# Substitutions in a nanobody modeled against RsfS

The starting design is a nanobody (VHH) that sits against ribosomal silencing factor RsfS from Bacillota, mainly through its CDR2 and CDR3 loops.

Target sequence: MRRREGKSSRHEPGEEGTRLTELEVAIRAAQAAEGKKAERVVILDMRPLTVVTDYFVICSGQSMPQVRAIARGIEEALEKDGVRLRRREGDDRSSWILLDFGGVVVHVFHHAEREYYDLERLWADAPRVEWSPVST

Starting nanobody: EVQLVESGGGLVQPGRSLTLSCAASGFTFSTYLMGWYRQAPGKQRELVAAITRGGSHIIDSVRGRFTISRDNAKNSIYLQMNSLRPEDTALYYCARFNPYVVKADYVEYWGQGTQVTVSS

Co-folded model of the target and the binder:
Amino acid sequence: MRRREGKSSRHEPGEEGTRLTELEVAIRAAQAAEGKKAERVVILDMRPLTVVTDYFVICSGQSMPQVRAIARGIEEALEKDGVRLRRREGDDRSSWILLDFGGVVVHVFHHAEREYYDLERLWADAPRVEWSPVST
Amino acid sequence: EVQLVESGGGLVQPGRSLTLSCAASGFTFSTYLMGWYRQAPGKQRELVAAITRGGSHIIDSVRGRFTISRDNAKNSIYLQMNSLRPEDTALYYCARFNPYVVKADYVEYWGQGTQVTVSS
Repeated sequence: MRRREGKSSRHEPGEEGTRLTELEVAIRAAQAAEGKKAERVVILDMRPLTVVTDYFVICSGQSMPQVRAIARGIEEALEKDGVRLRRREGDDRSSWILLDFGGVVVHVFHHAEREYYDLERLWADAPRVEWSPVST
Repeated sequence: EVQLVESGGGLVQPGRSLTLSCAASGFTFSTYLMGWYRQAPGKQRELVAAITRGGSHIIDSVRGRFTISRDNAKNSIYLQMNSLRPEDTALYYCARFNPYVVKADYVEYWGQGTQVTVSS
């Protein structure tokens, strides 16, 4: 006789403490970036390629102050949704800030640094996620 | 234990070709972001190329001359270097990167390097 672990403990919508899925976290991060006027906000589905994380969110700003504002805006938006930042790479002077939320990793670039590293070409095999800039 | 072993460096004349190899062991090779850095005398290490399971990136200064590839069955990555120039002279390092970041400060493991010298 084989014992099967249950996976049916999902919470009903509209009740207490419903956790966001990793896709929902990625979309909210992308929407927050758009709200700060980030350029070329894309979501990559990393699940077929790695077990380290589920999604990349990649975006850029035209100036260092904008890069900082985008990164802070994303962090604040996700914190309000109960999603804790696990790790941050980069500081106020960085042209590439990485925000690790576990299942979602956000890359906020200065636009020139984005072209140099070209993560989208490096991860060309990752499916793009379609998403709406407006949360409705 | 993670090990990265480079080979294929040497002294060559301008315009010639070399293939660098990096044999990896001690980890599940096929899932990692891998690549090549180089360090010319008196300079900082610079990214040359990186590769994933399904994509690759080569810096603009060597695009069209260098190609990166991988062979998961041999746990190896390669750097094909064509039309070599004196400015390509450097110590070339194999690297296993942090899964998120290709910056040198976040390289998890470095090889010992293989010297490439391009000189007439």

Numbering runs sequentially along each chain, without an antibody scheme. CDR2 gathers around target Leu122, while CDR3 covers a largely hydrophobic surface that includes target Val52, Phe56, Trp96 and Leu98. Both loops reach target Tyr117.

All complexes here are computer models, and all outcomes are predictions drawn from them. Each design is made from and compared with the baseline, the best design so far.

## V101I

Problem: Val101 in CDR3 rests against target Trp96. What does the slightly larger isoleucine do?

Solution: It is predicted to be beneficial, and V101I enters the baseline. Ile101 reaches target Leu98 as well as Trp96, probably filling the hydrophobic patch better. Binder His57 and Tyr100 gain hydrogen bonds to the backbones of target Tyr117 and Val52, respectively.

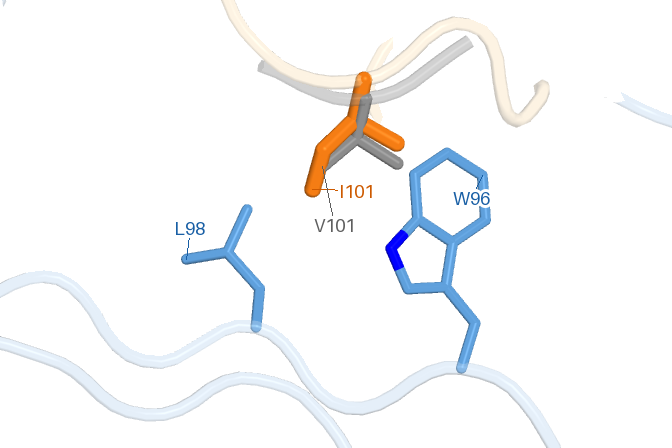
V101I beside target Trp96 and Leu98, with the old side chain gray, the new one orange and target residues blue. In every panel, a dashed line is a polar contact in that particular model; the text counts only contacts that most of the models share.

## S56A

Problem: Ser56 in CDR2 grazes target Arg121 and Leu122. Does removing its hydroxyl matter?

Solution: The substitution is expected to reduce affinity, so the baseline stays. Alanine makes the same faint contacts, which leaves the result unexplained.

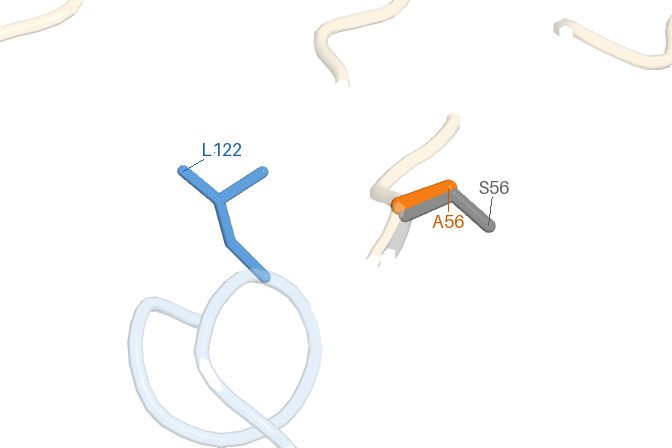
S56A beside target Leu122.

## K103G

Problem: Lys103 in CDR3 lies against target Trp96 and Tyr117. How does glycine fare there?

Solution: It is predicted to be strongly deleterious and is dropped. No reliable pose emerges. Lysine's long hydrocarbon stem may suit the aromatic rings, and glycine may also loosen the loop.

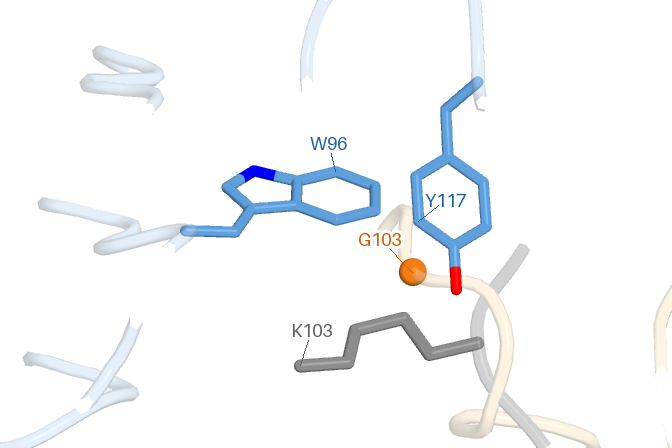
K103G laid onto the earlier design's pose, with target Trp96 and Tyr117.

## G54K

Problem: Gly54 in CDR2 just brushes target Asp125. What follows from placing lysine there?

Solution: Binding is predicted to diminish, and the baseline stands. Lys54 meets Asp125 without a salt bridge, while binder Thr52 and Tyr100 lose their hydrogen bonds to the target backbone. The added bulk may disturb how the loops sit.

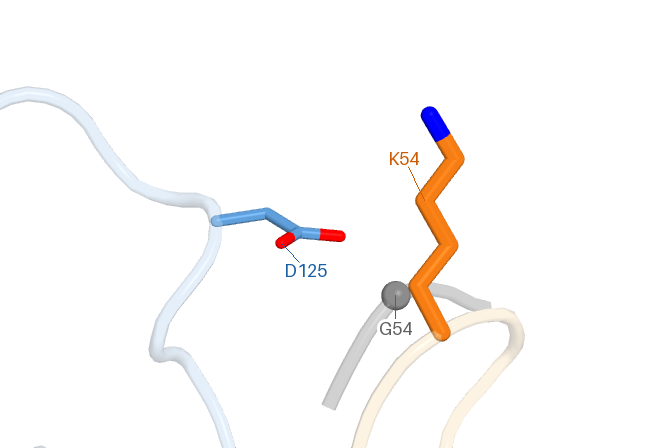
G54K beside target Asp125.

## F29I

Problem: Phe29 in CDR1 has no lasting contact with the target. What is the effect of isoleucine?

Solution: F29I is expected to enhance affinity and joins the baseline. Ile29 also stays off the target, but binder Arg53 gains packing against target Leu49, and binder Gly54 forms backbone hydrogen bonds with target Ala124 and Asp125. Altered packing within the nanobody may reposition CDR2.

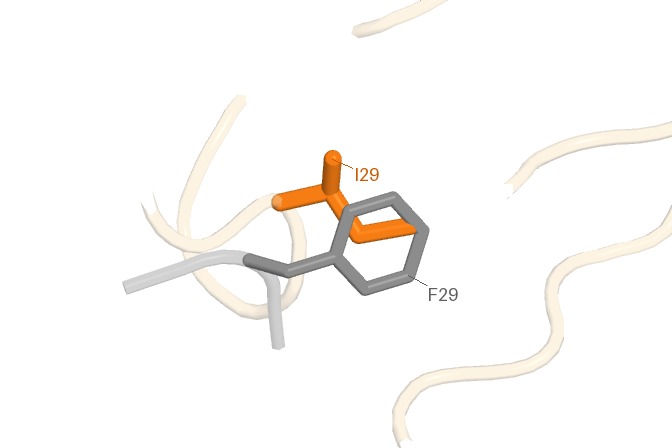
F29I, with no target residue near enough to draw.

## S56A and K103G

Problem: Binder Ser56 skims target Arg121 and Leu122, and binder Lys103 leans on target Trp96 and Tyr117. What if they become alanine and glycine together?

Solution: The pair is predicted to diminish binding sharply, and neither is kept. The model finds no dependable pose, echoing the earlier K103G design, though the two effects cannot be separated here.

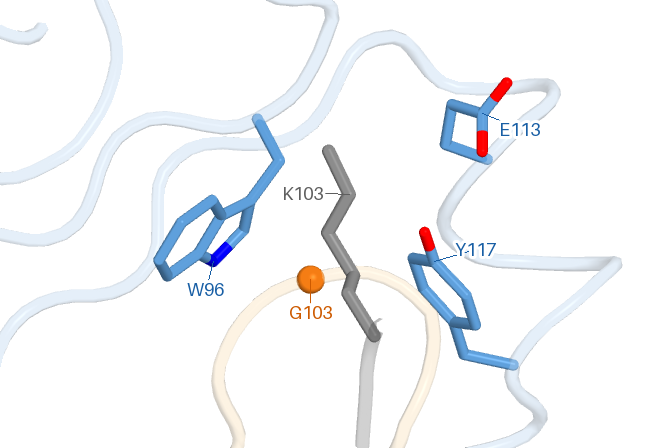
K103G with target Trp96, Glu113 and Tyr117.

## K103G with Ile29 present

Problem: Binder Lys103 still contacts target Trp96 and Tyr117. What does glycine alone do on this baseline?

Solution: It is expected to reduce affinity greatly and is set aside. The pose is again uncertain, so K103G is sufficient for a large predicted loss without S56A.

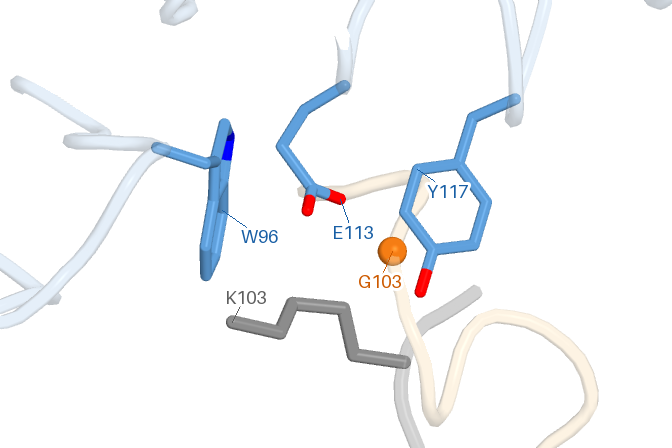
K103G near target Trp96, Glu113 and Tyr117.

## S56A and F97S

Problem: Binder Ser56 lightly touches target Arg121 and Leu122, while Phe97 in CDR3 has no consistent target contact. How do alanine at 56 and serine at 97 fare together?

Solution: They are predicted to boost binding greatly, and both enter the baseline. Neither gains a contact, and binder Val102 loses its packing against target Trp96, so the contacts do not explain the gain. Ser97 might let CDR3 settle differently, but it is never tested alone, and the credit belongs to the pair.

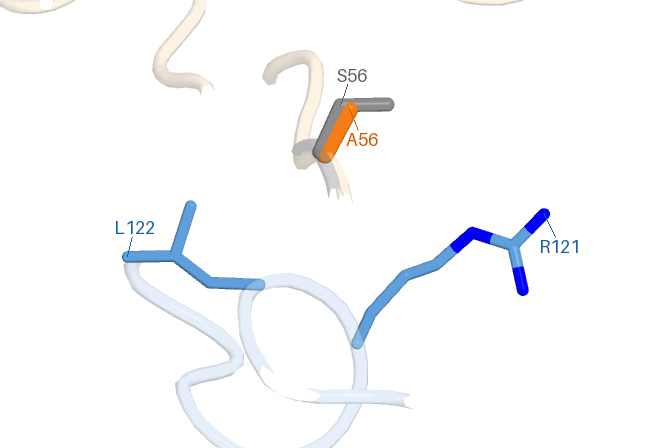
S56A beside target Arg121 and Leu122.

## I59V and V102L

Problem: Ile59 in CDR2 rests on target Tyr116, and Val102 in CDR3 on target Tyr117. What if the first shrinks to valine and the second grows to leucine?

Solution: This design is predicted to be strongly deleterious and is discarded. Val59 keeps its contact and Leu102 adds target Leu119 and Leu122, but binder Arg53 leaves target Leu49 and binder Gly54 loses its backbone hydrogen bonds. The new packing seems to come at CDR2's expense.

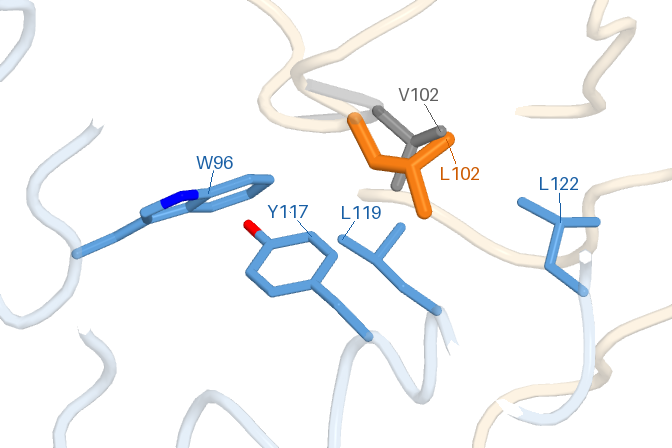
V102L among target Trp96, Tyr117, Leu119 and Leu122.

## T52N and I101T

Problem: Thr52 in CDR2 hydrogen-bonds to the backbone of target Leu122 and nestles against that residue and Trp123. Binder Ile101 contacts target Glu89, Trp96 and Leu98. What happens with asparagine at 52 and threonine at 101?

Solution: The substitutions are expected to reduce affinity severely, leaving the baseline unchanged. No pose is trustworthy. Both make packed positions more polar, a plausible cost, but their shares are unknown.

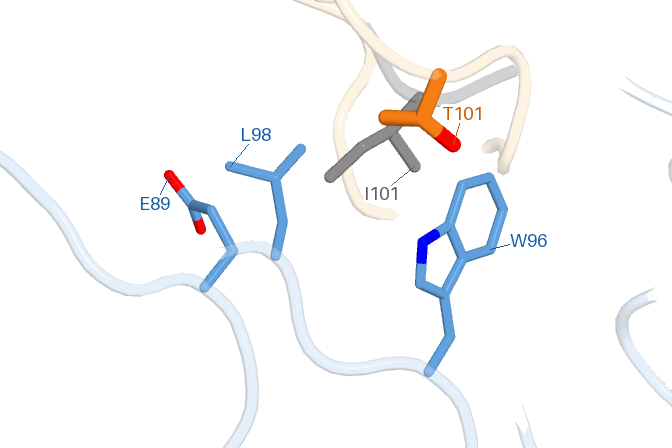
I101T with target Glu89, Trp96 and Leu98.

## V102L

Problem: Binder Val102 sits against target Tyr117. What does leucine do by itself?

Solution: It is predicted to diminish binding, so valine stays. Leu102 again adds target Leu119 and Leu122, and the backbone of binder Leu47 hydrogen-bonds to target Tyr116. Yet binder Arg53 and Gly54 lose the same contacts as before, suggesting that leucine nudges CDR2 away. The larger loss in the paired design suggests a further cost from I59V.

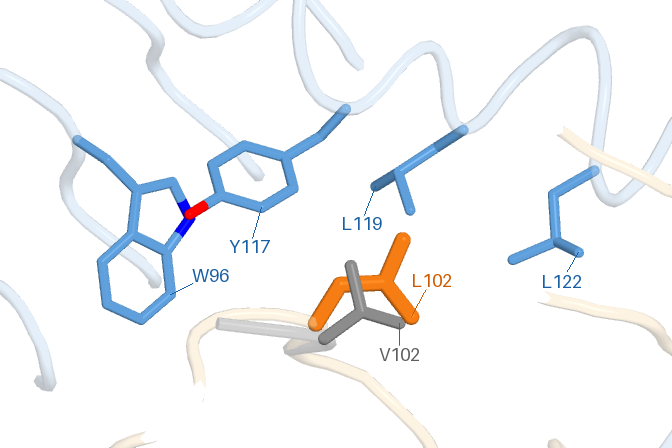
V102L near target Trp96, Tyr117, Leu119 and Leu122.

## T52N and I101S

Problem: Binder Thr52 engages target Leu122 and Trp123, and binder Ile101 meets target Glu89, Trp96 and Leu98. How do asparagine and serine, respectively, compare?

Solution: Together they are predicted to be highly deleterious and are not retained. The nanobody cannot be placed reliably. Serine offers little hydrophobic surface, but T52N, shared with the I101T design, could also account for the loss.

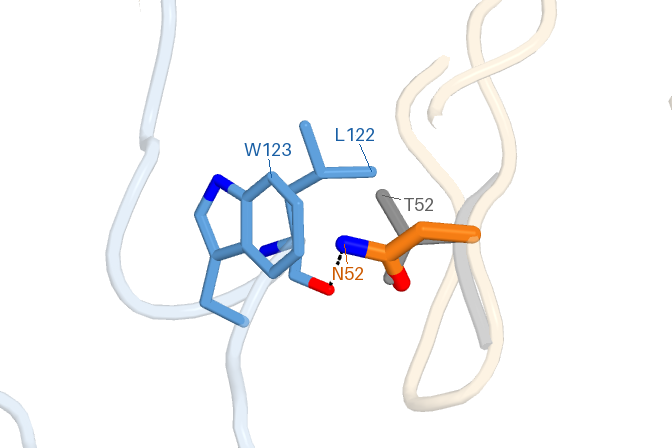
T52N beside target Leu122 and Trp123.

## I51Y and P99F

Problem: Ile51 in CDR2 grazes target Leu122, and Pro99 in CDR3 lies on target Val52. What do tyrosine at 51 and phenylalanine at 99 bring?

Solution: Predicted binding diminishes steeply, and the baseline holds. Phe99 still meets Val52, Tyr51 has no stable target contact, and the nanobody shifts. Binder Ile59 and Ser61 gain contacts with target Tyr117 and Tyr116, respectively, but binder Thr52 loses its hydrogen bond and its contact with target Trp123, and binder Arg53 leaves target Leu49. Either ring, or both, may be too bulky for the earlier pose.

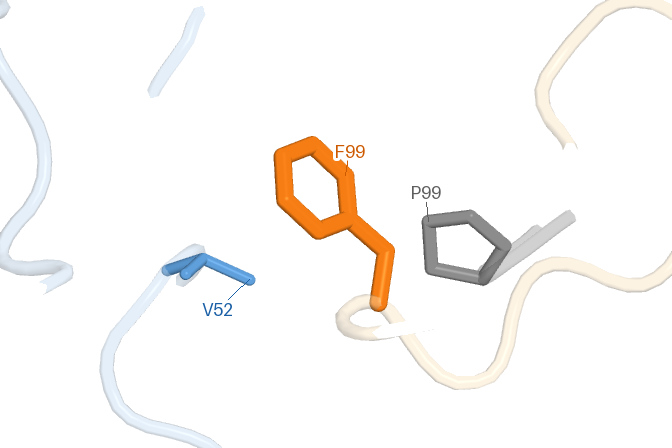
P99F beside target Val52.

## K103S

Problem: Binder Lys103 spans target Trp96 and Tyr117. How does the short, polar serine fare?

Solution: It is expected to reduce affinity, so lysine remains. Ser103 keeps Tyr117 but loses Trp96, suggesting that reach matters. The loss is milder than with glycine on earlier baselines, perhaps because serine preserves some packing and loop stiffness.

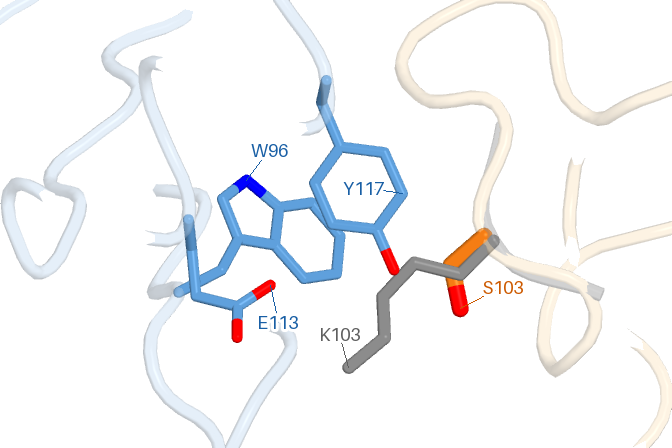
K103S with target Trp96, Glu113 and Tyr117.

## G54Y

Problem: Binder Gly54 now forms backbone hydrogen bonds with target Ala124 and Asp125. What does tyrosine do here?

Solution: G54Y is predicted to be strongly deleterious and is dropped. No convincing pose is found. Together with the lysine result, this suggests that the turn needs glycine's small size or backbone freedom.

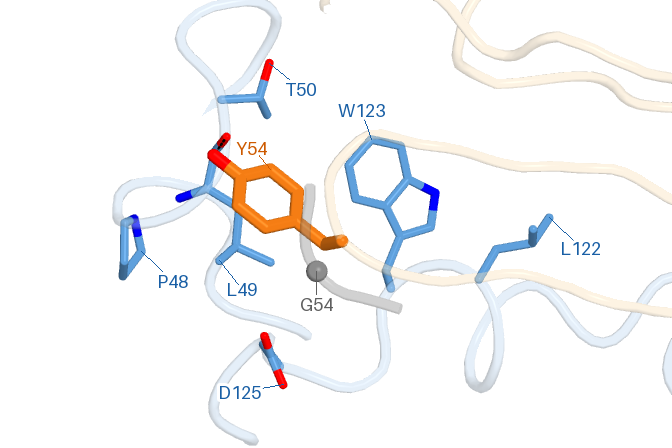
G54Y amid target Pro48, Leu49, Thr50, Leu122, Trp123 and Asp125.

## A56Q and Y106A

Problem: Binder Ala56 brushes target Arg121 and Leu122, and Tyr106 in CDR3 rests against target Glu89. What if they become glutamine and alanine, respectively?

Solution: The pair is expected to reduce affinity markedly, and neither carries forward. Gln56 keeps only the faint contacts, while Ala106 no longer reaches the target consistently. Losing the ring is a plausible cause, though glutamine may contribute.

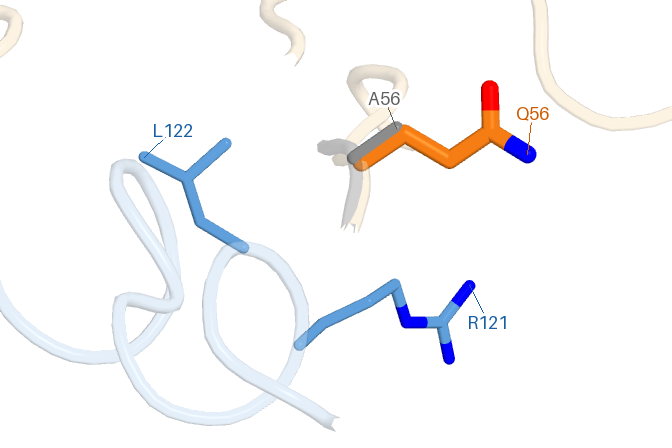
A56Q beside target Arg121 and Leu122.

## T52K

Problem: Binder Thr52 lies against target Leu122 and Trp123 and hydrogen-bonds to the former's backbone. How does a long, positively charged lysine compare?

Solution: It is predicted to diminish binding greatly, so threonine stays. Lys52 keeps those contacts and adds a salt bridge to target Asp125, while binder Tyr106 hydrogen-bonds to the backbone of target Gly90. However, binder Arg53 loses its packing and binder Gly54 its backbone hydrogen bonds. CDR2's close fit appears to matter more than the new charge pair.

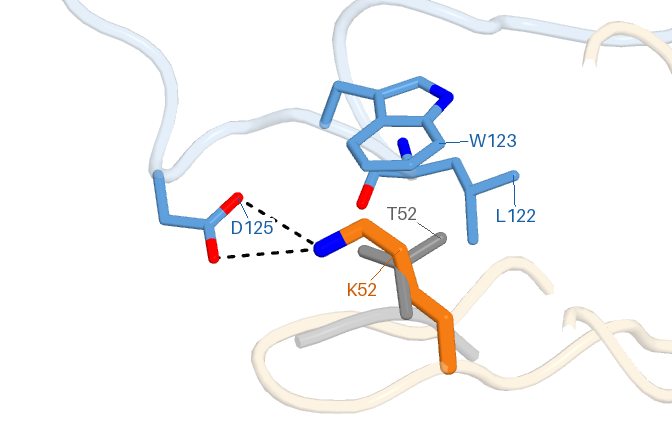
T52K with target Leu122, Trp123 and Asp125.

## I59N

Problem: Binder Ile59 leans on target Tyr116. What is the effect of asparagine, similar in size but polar?

Solution: The substitution is predicted to be deleterious and is not kept. Asn59 exchanges packing for a hydrogen bond to Tyr116, which probably does not repay the lost hydrophobic contact.

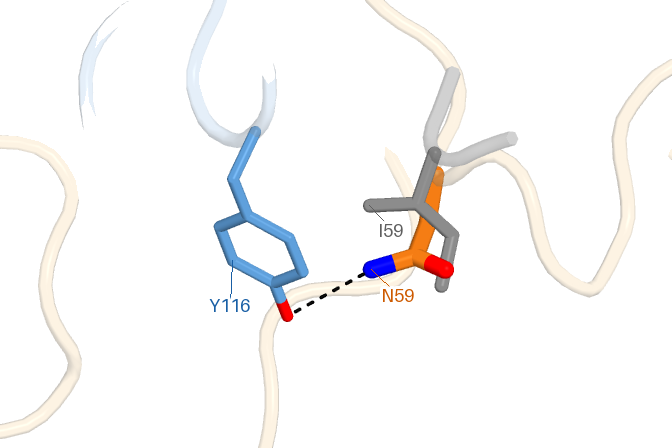
I59N beside target Tyr116.

## The resulting nanobody

The best design carries F29I, S56A, F97S and V101I. Together they are expected to enhance affinity greatly over the start, and the interface is modeled with confidence.

Final nanobody: EVQLVESGGGLVQPGRSLTLSCAASGFTISTYLMGWYRQAPGKQRELVAAITRGGAHIIDSVRGRFTISRDNAKNSIYLQMNSLRPEDTALYYCARSNPYIVKADYVEYWGQGTQVTVSS

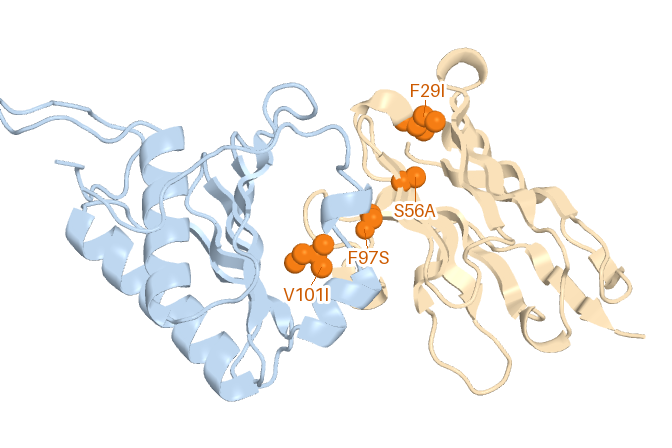
The whole final complex, with the target pale blue, the binder pale orange and side chains that differ from the start as orange spheres.

## What RsfS wants from a binder

In CDR3, the predictions favor hydrophobic surface of a fitting size. Binder Tyr100 covers target Val52, Phe56, Leu98 and Val105, and isoleucine at 101 spans target Trp96 and Leu98. Valine is preferred to leucine at 102, while the long Lys103 reaches both target Trp96 and Tyr117.

In CDR2, they favor a close approach to the target backbone from Leu122 to Asp125, with compact Thr52 and glycine at 54. Binder Arg53 rests on target Leu49, binder His57 hydrogen-bonds to the backbones of target Tyr116 and Tyr117, and hydrophobic isoleucine at 59 suits target Tyr116. Binder positions with little or no contact also count, as with Ile29 and the pairing of Ala56 with Ser97.

The predictions argue against bulk at binder positions 52 and 54, shortening Lys103, and trading hydrophobic packing for polar groups. Designs that add contacts while giving up those of binder Arg53 and Gly54 are consistently predicted to bind less well.